A patch of alanines and leucines interspersed with charged side chains poses a chemical problem: a binder must cover the nonpolar surface without leaving charges stranded away from water. Here the patch lies on a helix and nearby loops of a PDZ domain-containing protein from teleost fish, and the binder is a nanobody. All structures and binding outcomes below are computer predictions, with nothing measured.

Target: MGTGDYICVTVHGGAPWGFSLREGEGDAYRRLQVYQVEGGGHASLAGICEGDEVVSLNGESCGELSLPKAYALIDASVDCLQLLVKR

Starting nanobody: EVQLVESGGGLVQAGGSLRLSCAASGSISGFLKVGWYRQAPGKQRVVVASINRDGKIVYSNSVKGRFTISRDNAKNTVYLQMNSLKPEDTAVYYCWLLDSDYNLYWGQGTQVTVSS

Modelled complex:
């Protein structure tokens, strides 16, 4: 089993949030990962890192979410976006 | 499949008011969230206001105190009352719905133009 820390991150400032997601491959299939983080953007300032596995968005579990559905949750966020990530 | 039609936009002078309506083709009572986006020329679309299923309302800081979101589940309609309008509120306004399967729907939008 892999090891990693669970980290609760709150991104403030609204869209643009400054990161992108992708679906994982192999054993991580359907697990969502932070793919790119814009330097100096809201996510970067909040401590989101490329490669973080997104476990929840605003308290909603992401374990089986497709990428479009994860973006729907993100796009419905007004002023802040709360993530639980595994690093 | 849910279709949304926004209405109530138009030209108004600064300090004025408009009420936007969003008619949904089906029941809105089961959706996780309903809300409004706006998109100003050359800018990305941003959320203005939302109501979750439990009735919790959130506004962006730019409209707080001036705009009021509401819903009428019997009429399958979402409203946005916009008071004390400013030129920077000029945008296309879209209503949106997030269903329990995390699908997001929005309409074609209604133009709001606020002249100084």
């Amino acid at each position: 089993m892999g090891t990693g820390d669970y980290i609760c991150v709150t991104v403030h400032g609204g869209a643009p949030w400054g990161f992108s997601l992708r679906e994982g491959e192999g054993d991580a299939y359907r697990r969502l990962q932070v793919y790119q983080v814009e330097g100096g953007g809201h996510a970067s300032l909040a401590g989101i890192c490329e490669g973080d596995e997104v476990v929840s968005l605003n308290g909603e579990s992401c374990g089986e979410l497709s990428l479009p559905k994860a973006y729907a949750l993100i796009d419905a966020s007004v002023d802040c976006l709360q993530l639980l990530v595994k690093r | 499949e849910v279709q949304l039609v926004e209405s109530g936009g138009g030209l108004v002078q600064a300090g004025g008011s408009l009420r936007l309506s969003c008619a949904a083709s089906g029941s809105i009572s089961g959706f996780l969230k309903v809300g409004w986006y706006r998109q100003a020329p050359g800018k990305q679309r941003v959320v203005v206001a939302s109501i979750n299923r439990d009735g919790k309302i959130v506004y962006s800081n730019s409209v707080k105190g001036r705009f009021t979101i509401s819903r009428d589940n019997a009429k399958n309609t979402v409203y946005l009352q916009m008071n004390s309008l400013k030129p920077e509120d000029t945008a296309v306004y879209y209503c949106w719905l997030l269903d329990s399967d995390y699908n997001l729907y929005w309409g074609q939008g209604t133009q709001v133009t606020v002249s100084s």

Residues are numbered sequentially along each chain, without an antibody numbering scheme. At the start, the binder's CDR3 loop lies against the target helix carrying Lys69, Ala72, Leu73 and Ala76. Binder Tyr37 hydrogen-bonds to the backbone of target Asp75, while binder Gln44 meets target Pro16 and binder Val47 meets target Ser77 and Val78. Each trial makes replacements in the parent, the best design so far, and is compared with it.

Problem 1. What happens when the binder receives Val58Ala in CDR2 with Trp96Tyr and Leu98Val in CDR3?

Solution. Predicted affinity falls, and the parent stays. The original residues touch target Val78, Ala76 and Ala72, respectively, whereas the variant cannot be placed reliably on the target. Shrinking all three may leave nonpolar surface uncovered, but their effects cannot be separated.

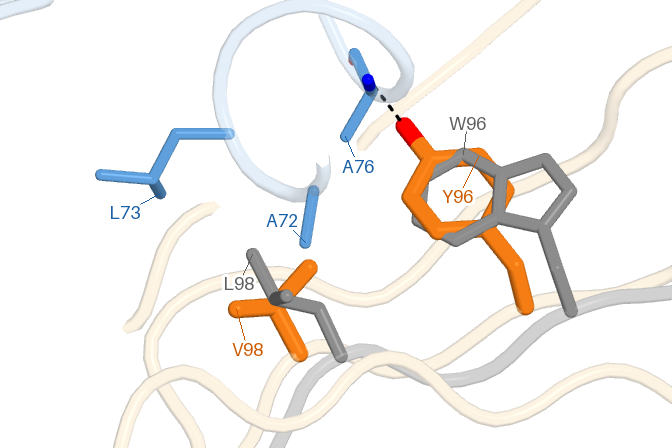
Leu98Val and Trp96Tyr beside target Ala72, Leu73 and Ala76, with old side chains gray, new ones orange and target residues blue. Dashes in these pictures mark polar contacts in a single prediction; some don't hold up in repeat predictions, and the text doesn't count them.

Problem 2. How does Tyr59Asp, in CDR2, affect the design?

Solution. It ranks higher and becomes the parent. Both tyrosine and aspartate only graze target Val78 and Asp79, but neighboring binder Ser60 gains a hydrogen bond to Asp79. An acid near another acid is not an obvious advantage, so the benefit may be indirect, through a local adjustment.

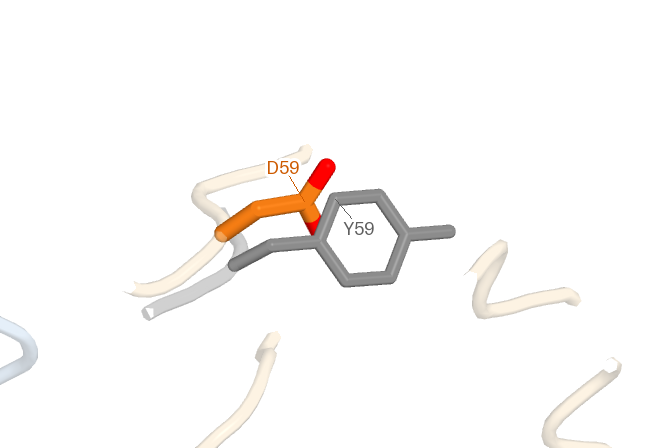
Tyr59Asp, with no target residue near enough to be drawn.

Problem 3. What follows from Tyr102Lys in CDR3?

Solution. Predicted affinity falls sharply, so the replacement is dropped. Tyrosine hydrogen-bonds to target Glu60 and rests against Glu60, Leu65, Lys69 and Leu73; with lysine, no dependable complex emerges. Although lysine could in principle pair with Glu60, it probably suits the leucines and the like-charged Lys69 poorly.

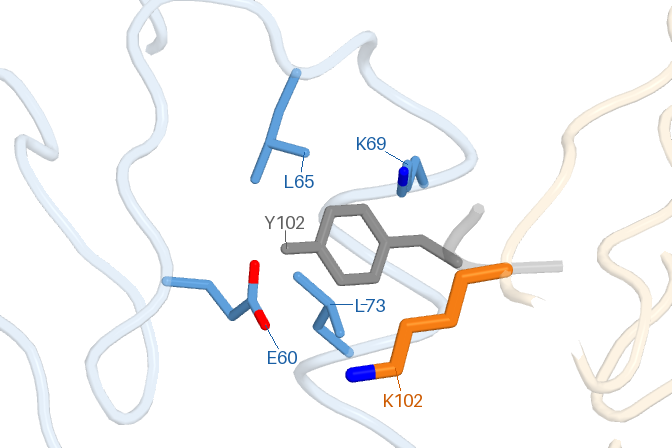
Tyr102Lys with target Glu60, Leu65, Lys69 and Leu73.

Problem 4. How does the uncharged replacement Tyr102Leu fare?

Solution. This is a much poorer predicted binder, and the parent stands. Leucine gives up the hydroxyl and the flat ring that meet target Glu60 and its neighbors, and its binding position is uncertain. Nonpolar character alone seems insufficient in this parent.

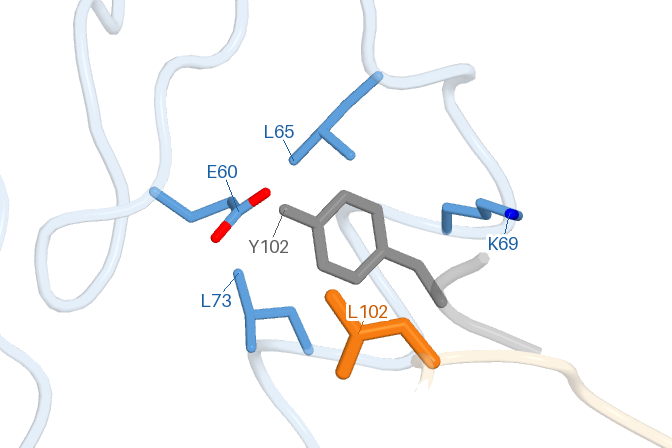
Tyr102Leu with target Glu60, Leu65, Lys69 and Leu73.

Problem 5. What does Leu98Ile do in CDR3?

Solution. The variant ranks far lower and is set aside. Leucine lies against target Ala72, but isoleucine yields no convincing bound arrangement. Since the two are isomers, shape is the likely cause: branching next to the backbone may fit badly against the helix.

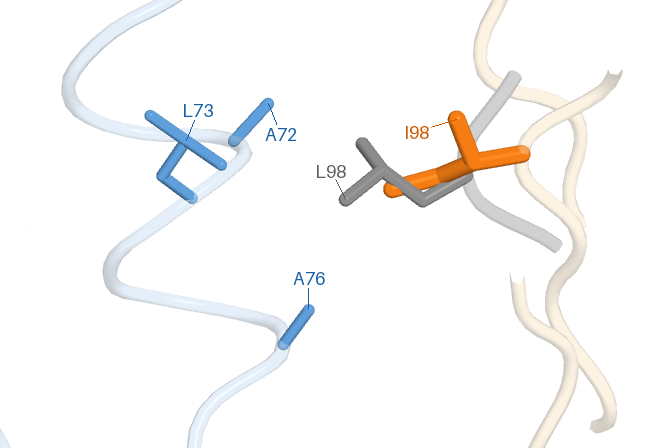
Leu98Ile laid onto the earlier design's pose, with target Ala72, Leu73 and Ala76.

Problem 6. What is the effect of Leu104Thr, also in CDR3?

Solution. Predicted affinity drops steeply, leaving the parent in place. Leu104 also covers target Ala72, and the threonine variant has no trustworthy placement. A shorter, more polar side chain plausibly covers the alanine's methyl group less well.

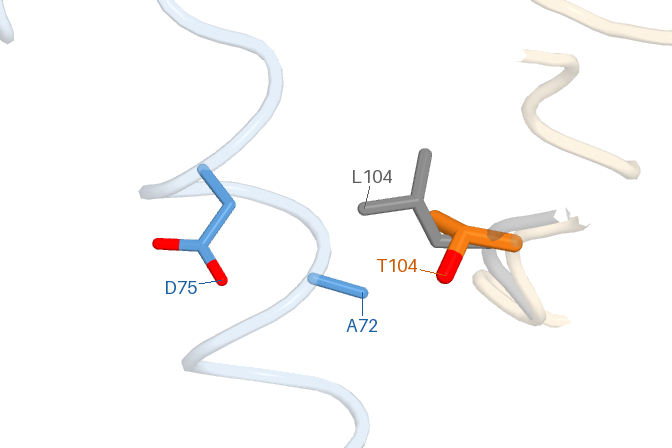
Leu104Thr laid onto the earlier design's pose, with target Ala72 and Asp75.

Problem 7. How does Ser50Pro in CDR2 fare together with Asp101Glu and Tyr102Met in CDR3?

Solution. The combination ranks far lower and is discarded. In the parent, Ser50 brushes target Val78, the Asp101 backbone hydrogen-bonds to target Lys69, and Tyr102 spans the patch around target Leu73. The variant's contacts cannot be established. Proline may distort its strand, or losing the ring may matter here; the trial cannot distinguish them.

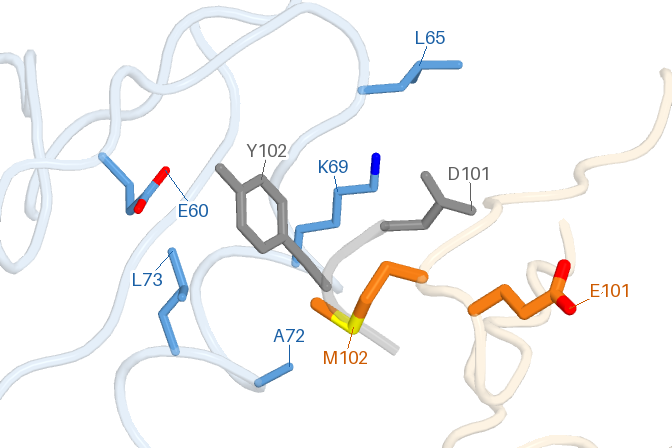
Tyr102Met and Asp101Glu with target Glu60, Leu65, Lys69, Ala72 and Leu73.

Problem 8. What results from combining Val58Ala, Trp96Phe and Tyr102Phe?

Solution. Predicted affinity rises, and all three are carried forward. Ala58 still touches target Val78, and Phe96 still touches Ala76, which binder Lys33 now also contacts. Phe102 keeps tyrosine's packing but loses the hydrogen bond to target Glu60, so that bond is dispensable here. No single replacement can take the credit, though Val58Ala, also present in the first trial, is evidently tolerable in this company.

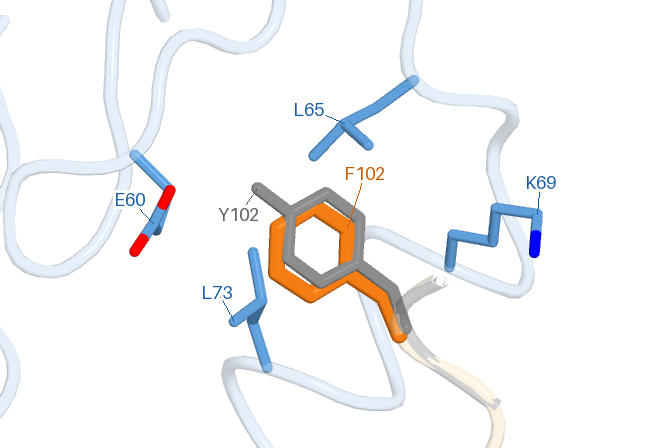
Tyr102Phe with target Glu60, Leu65, Lys69 and Leu73.

Problem 9. What if those positions receive Ala58Phe, Phe96Ile and Phe102Trp?

Solution. The result is a far poorer predicted binder, and none is kept. The parent's contacts with target Val78, Ala76 and the Leu73 patch give way to an uncertain complex. Larger side chains at 58 and 102 might crowd the interface, or isoleucine might cover Ala76 less well than a ring.

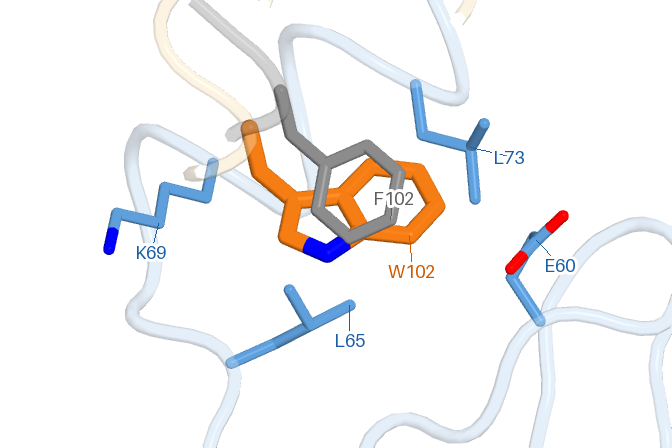
Phe102Trp with target Glu60, Leu65, Lys69 and Leu73.

Problem 10. How do Leu98Ile, Phe102Val and Leu104Gly act together?

Solution. Predicted affinity falls heavily, and the parent is retained. Both leucines covering target Ala72 are replaced, along with the ring against Leu73, and no reliable binding position is found. Leu98Ile was already damaging alone, so this says little about valine at 102.

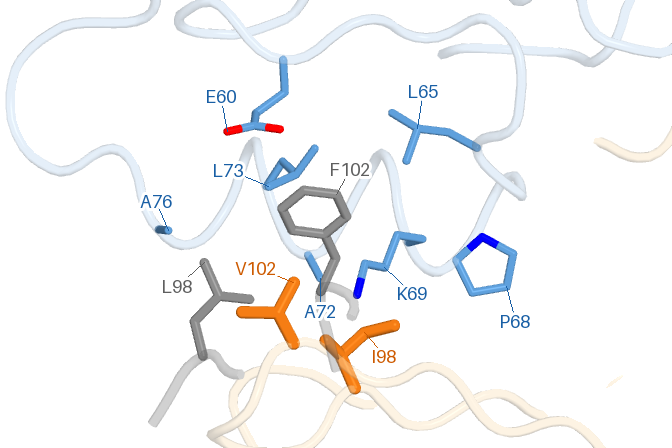
Phe102Val and Leu98Ile with target Glu60, Leu65, Pro68, Lys69, Ala72, Leu73 and Ala76.

Problem 11. What comes of Leu32Arg in CDR1 with Ser50Ala in CDR2?

Solution. The pair ranks higher and enters the parent. Leu32 has no consistent target contact, whereas the long, positive Arg32 forms a salt bridge with target Glu60. Position 50 only skims target Val78 before and after. The salt bridge is the likelier explanation, although neither replacement is tested alone.

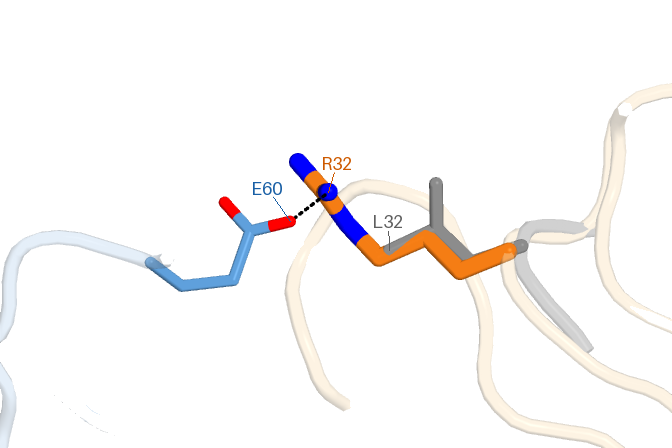
Leu32Arg with target Glu60.

Problem 12. Does the charge reversal Lys56Asp in CDR2 matter?

Solution. Predicted affinity is essentially unchanged, and Lys56 stays. Neither side chain engages the target consistently, which probably explains why the charge matters so little.

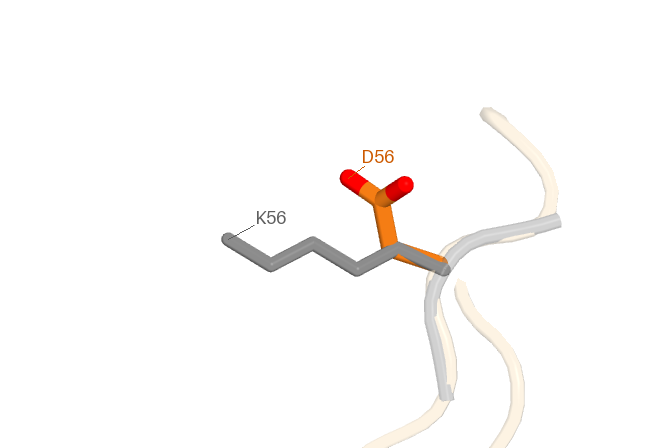
Lys56Asp, with no target residue within drawing range.

Problem 13. What about Asn52Asp in the same loop?

Solution. It ranks about level with the parent and is not adopted. The amide and the similarly shaped acid both lack a stable target contact, so the added charge has no evident partner.

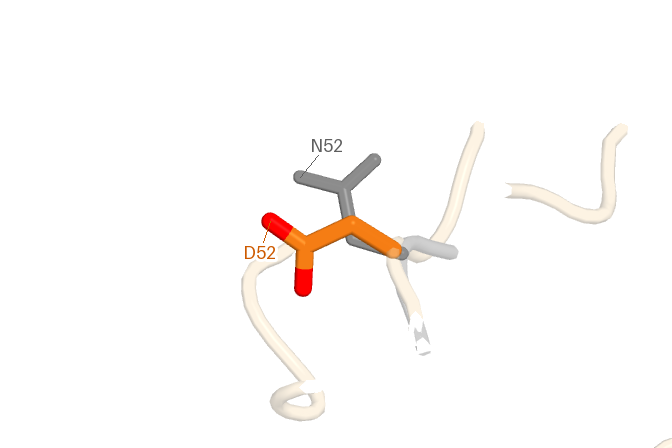
Asn52Asp, with no target residue close enough to show.

Problem 14. How does the binder respond to Asp59Glu, Asp101Glu and Phe102Met?

Solution. Predicted affinity holds roughly steady, so the parent remains. Glu59 still grazes target Val78 and Asp79, and Glu101 keeps the hydrogen bond to target Lys69, as suits a bond made by the backbone. Met102 loses contact with target Glu60 but retains Leu65, Lys69 and Leu73. The latter two replacements also appear in the seventh trial, so its steep fall may reflect the proline or the different parent.

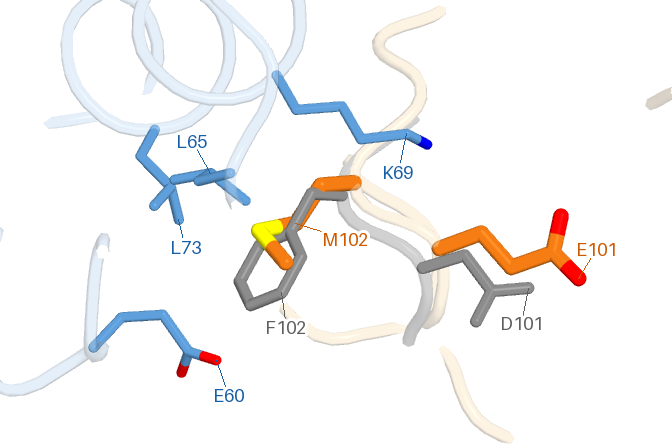
Phe102Met and Asp101Glu with target Glu60, Leu65, Lys69 and Leu73.

Problem 15. What happens with Phe31Ala in CDR1 plus Asn52Asp and Ile57Thr in CDR2?

Solution. This is a better predicted binder and becomes the parent. None of these positions holds a lasting target contact before or after, yet binder Leu98 now reaches target Leu73. The contacts do not explain how. Asn52Asp alone changed little, which points toward the other replacements or the combination.

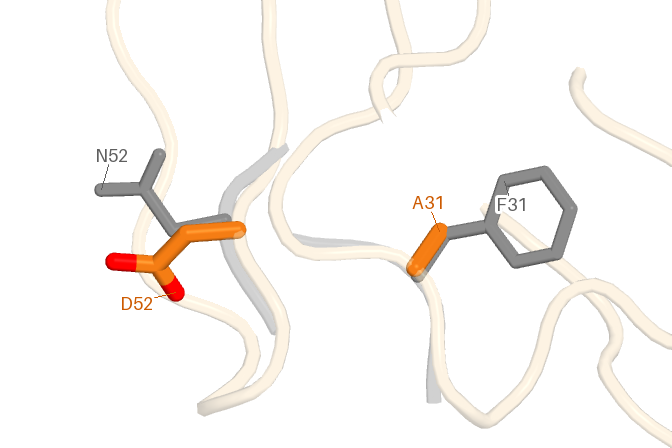
Phe31Ala and Asn52Asp, with no target residue near enough to appear.

Problem 16. What does Phe102Val do on its own?

Solution. The ranking hardly moves, and Phe102 is kept. Valine still touches target Lys69 and Leu73 but loses Glu60 and Leu65, while binder Leu98 loses its contact with Leu73. A ring is therefore not essential in this parent, perhaps because binder Arg32 now holds Glu60.

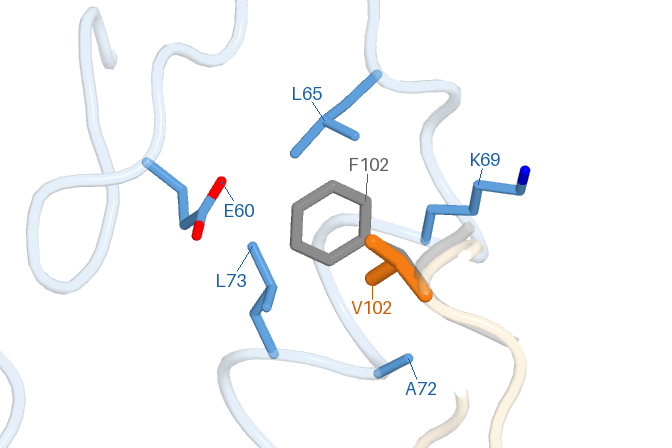
Phe102Val with target Glu60, Leu65, Lys69, Ala72 and Leu73.

The best design overall comes from the fifteenth trial. It ranks far above the start, with a confidently predicted interface, and carries Phe31Ala, Leu32Arg, Ser50Ala, Asn52Asp, Ile57Thr, Val58Ala, Tyr59Asp, Trp96Phe and Tyr102Phe.

Final nanobody: EVQLVESGGGLVQAGGSLRLSCAASGSISGARKVGWYRQAPGKQRVVVAAIDRDGKTADSNSVKGRFTISRDNAKNTVYLQMNSLKPEDTAVYYCFLLDSDFNLYWGQGTQVTVSS

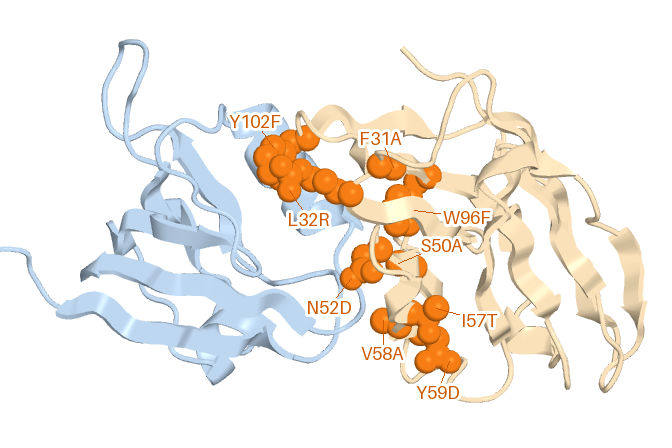
The final complex, with the target pale blue, the binder pale orange and side chains that differ from the start as orange spheres.

For this target, the predictions favor well-fitted nonpolar cover on the helix: binder Leu98 and Leu104 over target Ala72, and Phe96 over Ala76. At binder position 102, phenylalanine covers target Leu65, Lys69 and Leu73, with methionine or valine tolerated once the rest of the interface has improved. Binder Val47 and a small residue at 58 meet target Val78, and binder Gln44 meets Pro16.

Around this core they favor polar partners. Binder Arg32 pairs with target Glu60, Lys33 and Tyr37 hydrogen-bond to the backbones of Ala76 and Asp75, Asn61 bonds to Asp79, and the backbone at binder position 101 bonds to Lys69. Aspartate is preferred to tyrosine at binder position 59, while charge at 52 or 56 makes little difference alone.

The predictions argue against isoleucine at binder position 98, threonine at 104, and lysine or leucine at 102, at least in the early parent. Proline at 50, phenylalanine at 58, isoleucine at 96 and tryptophan at 102 are also suspect, though each appears only alongside other replacements.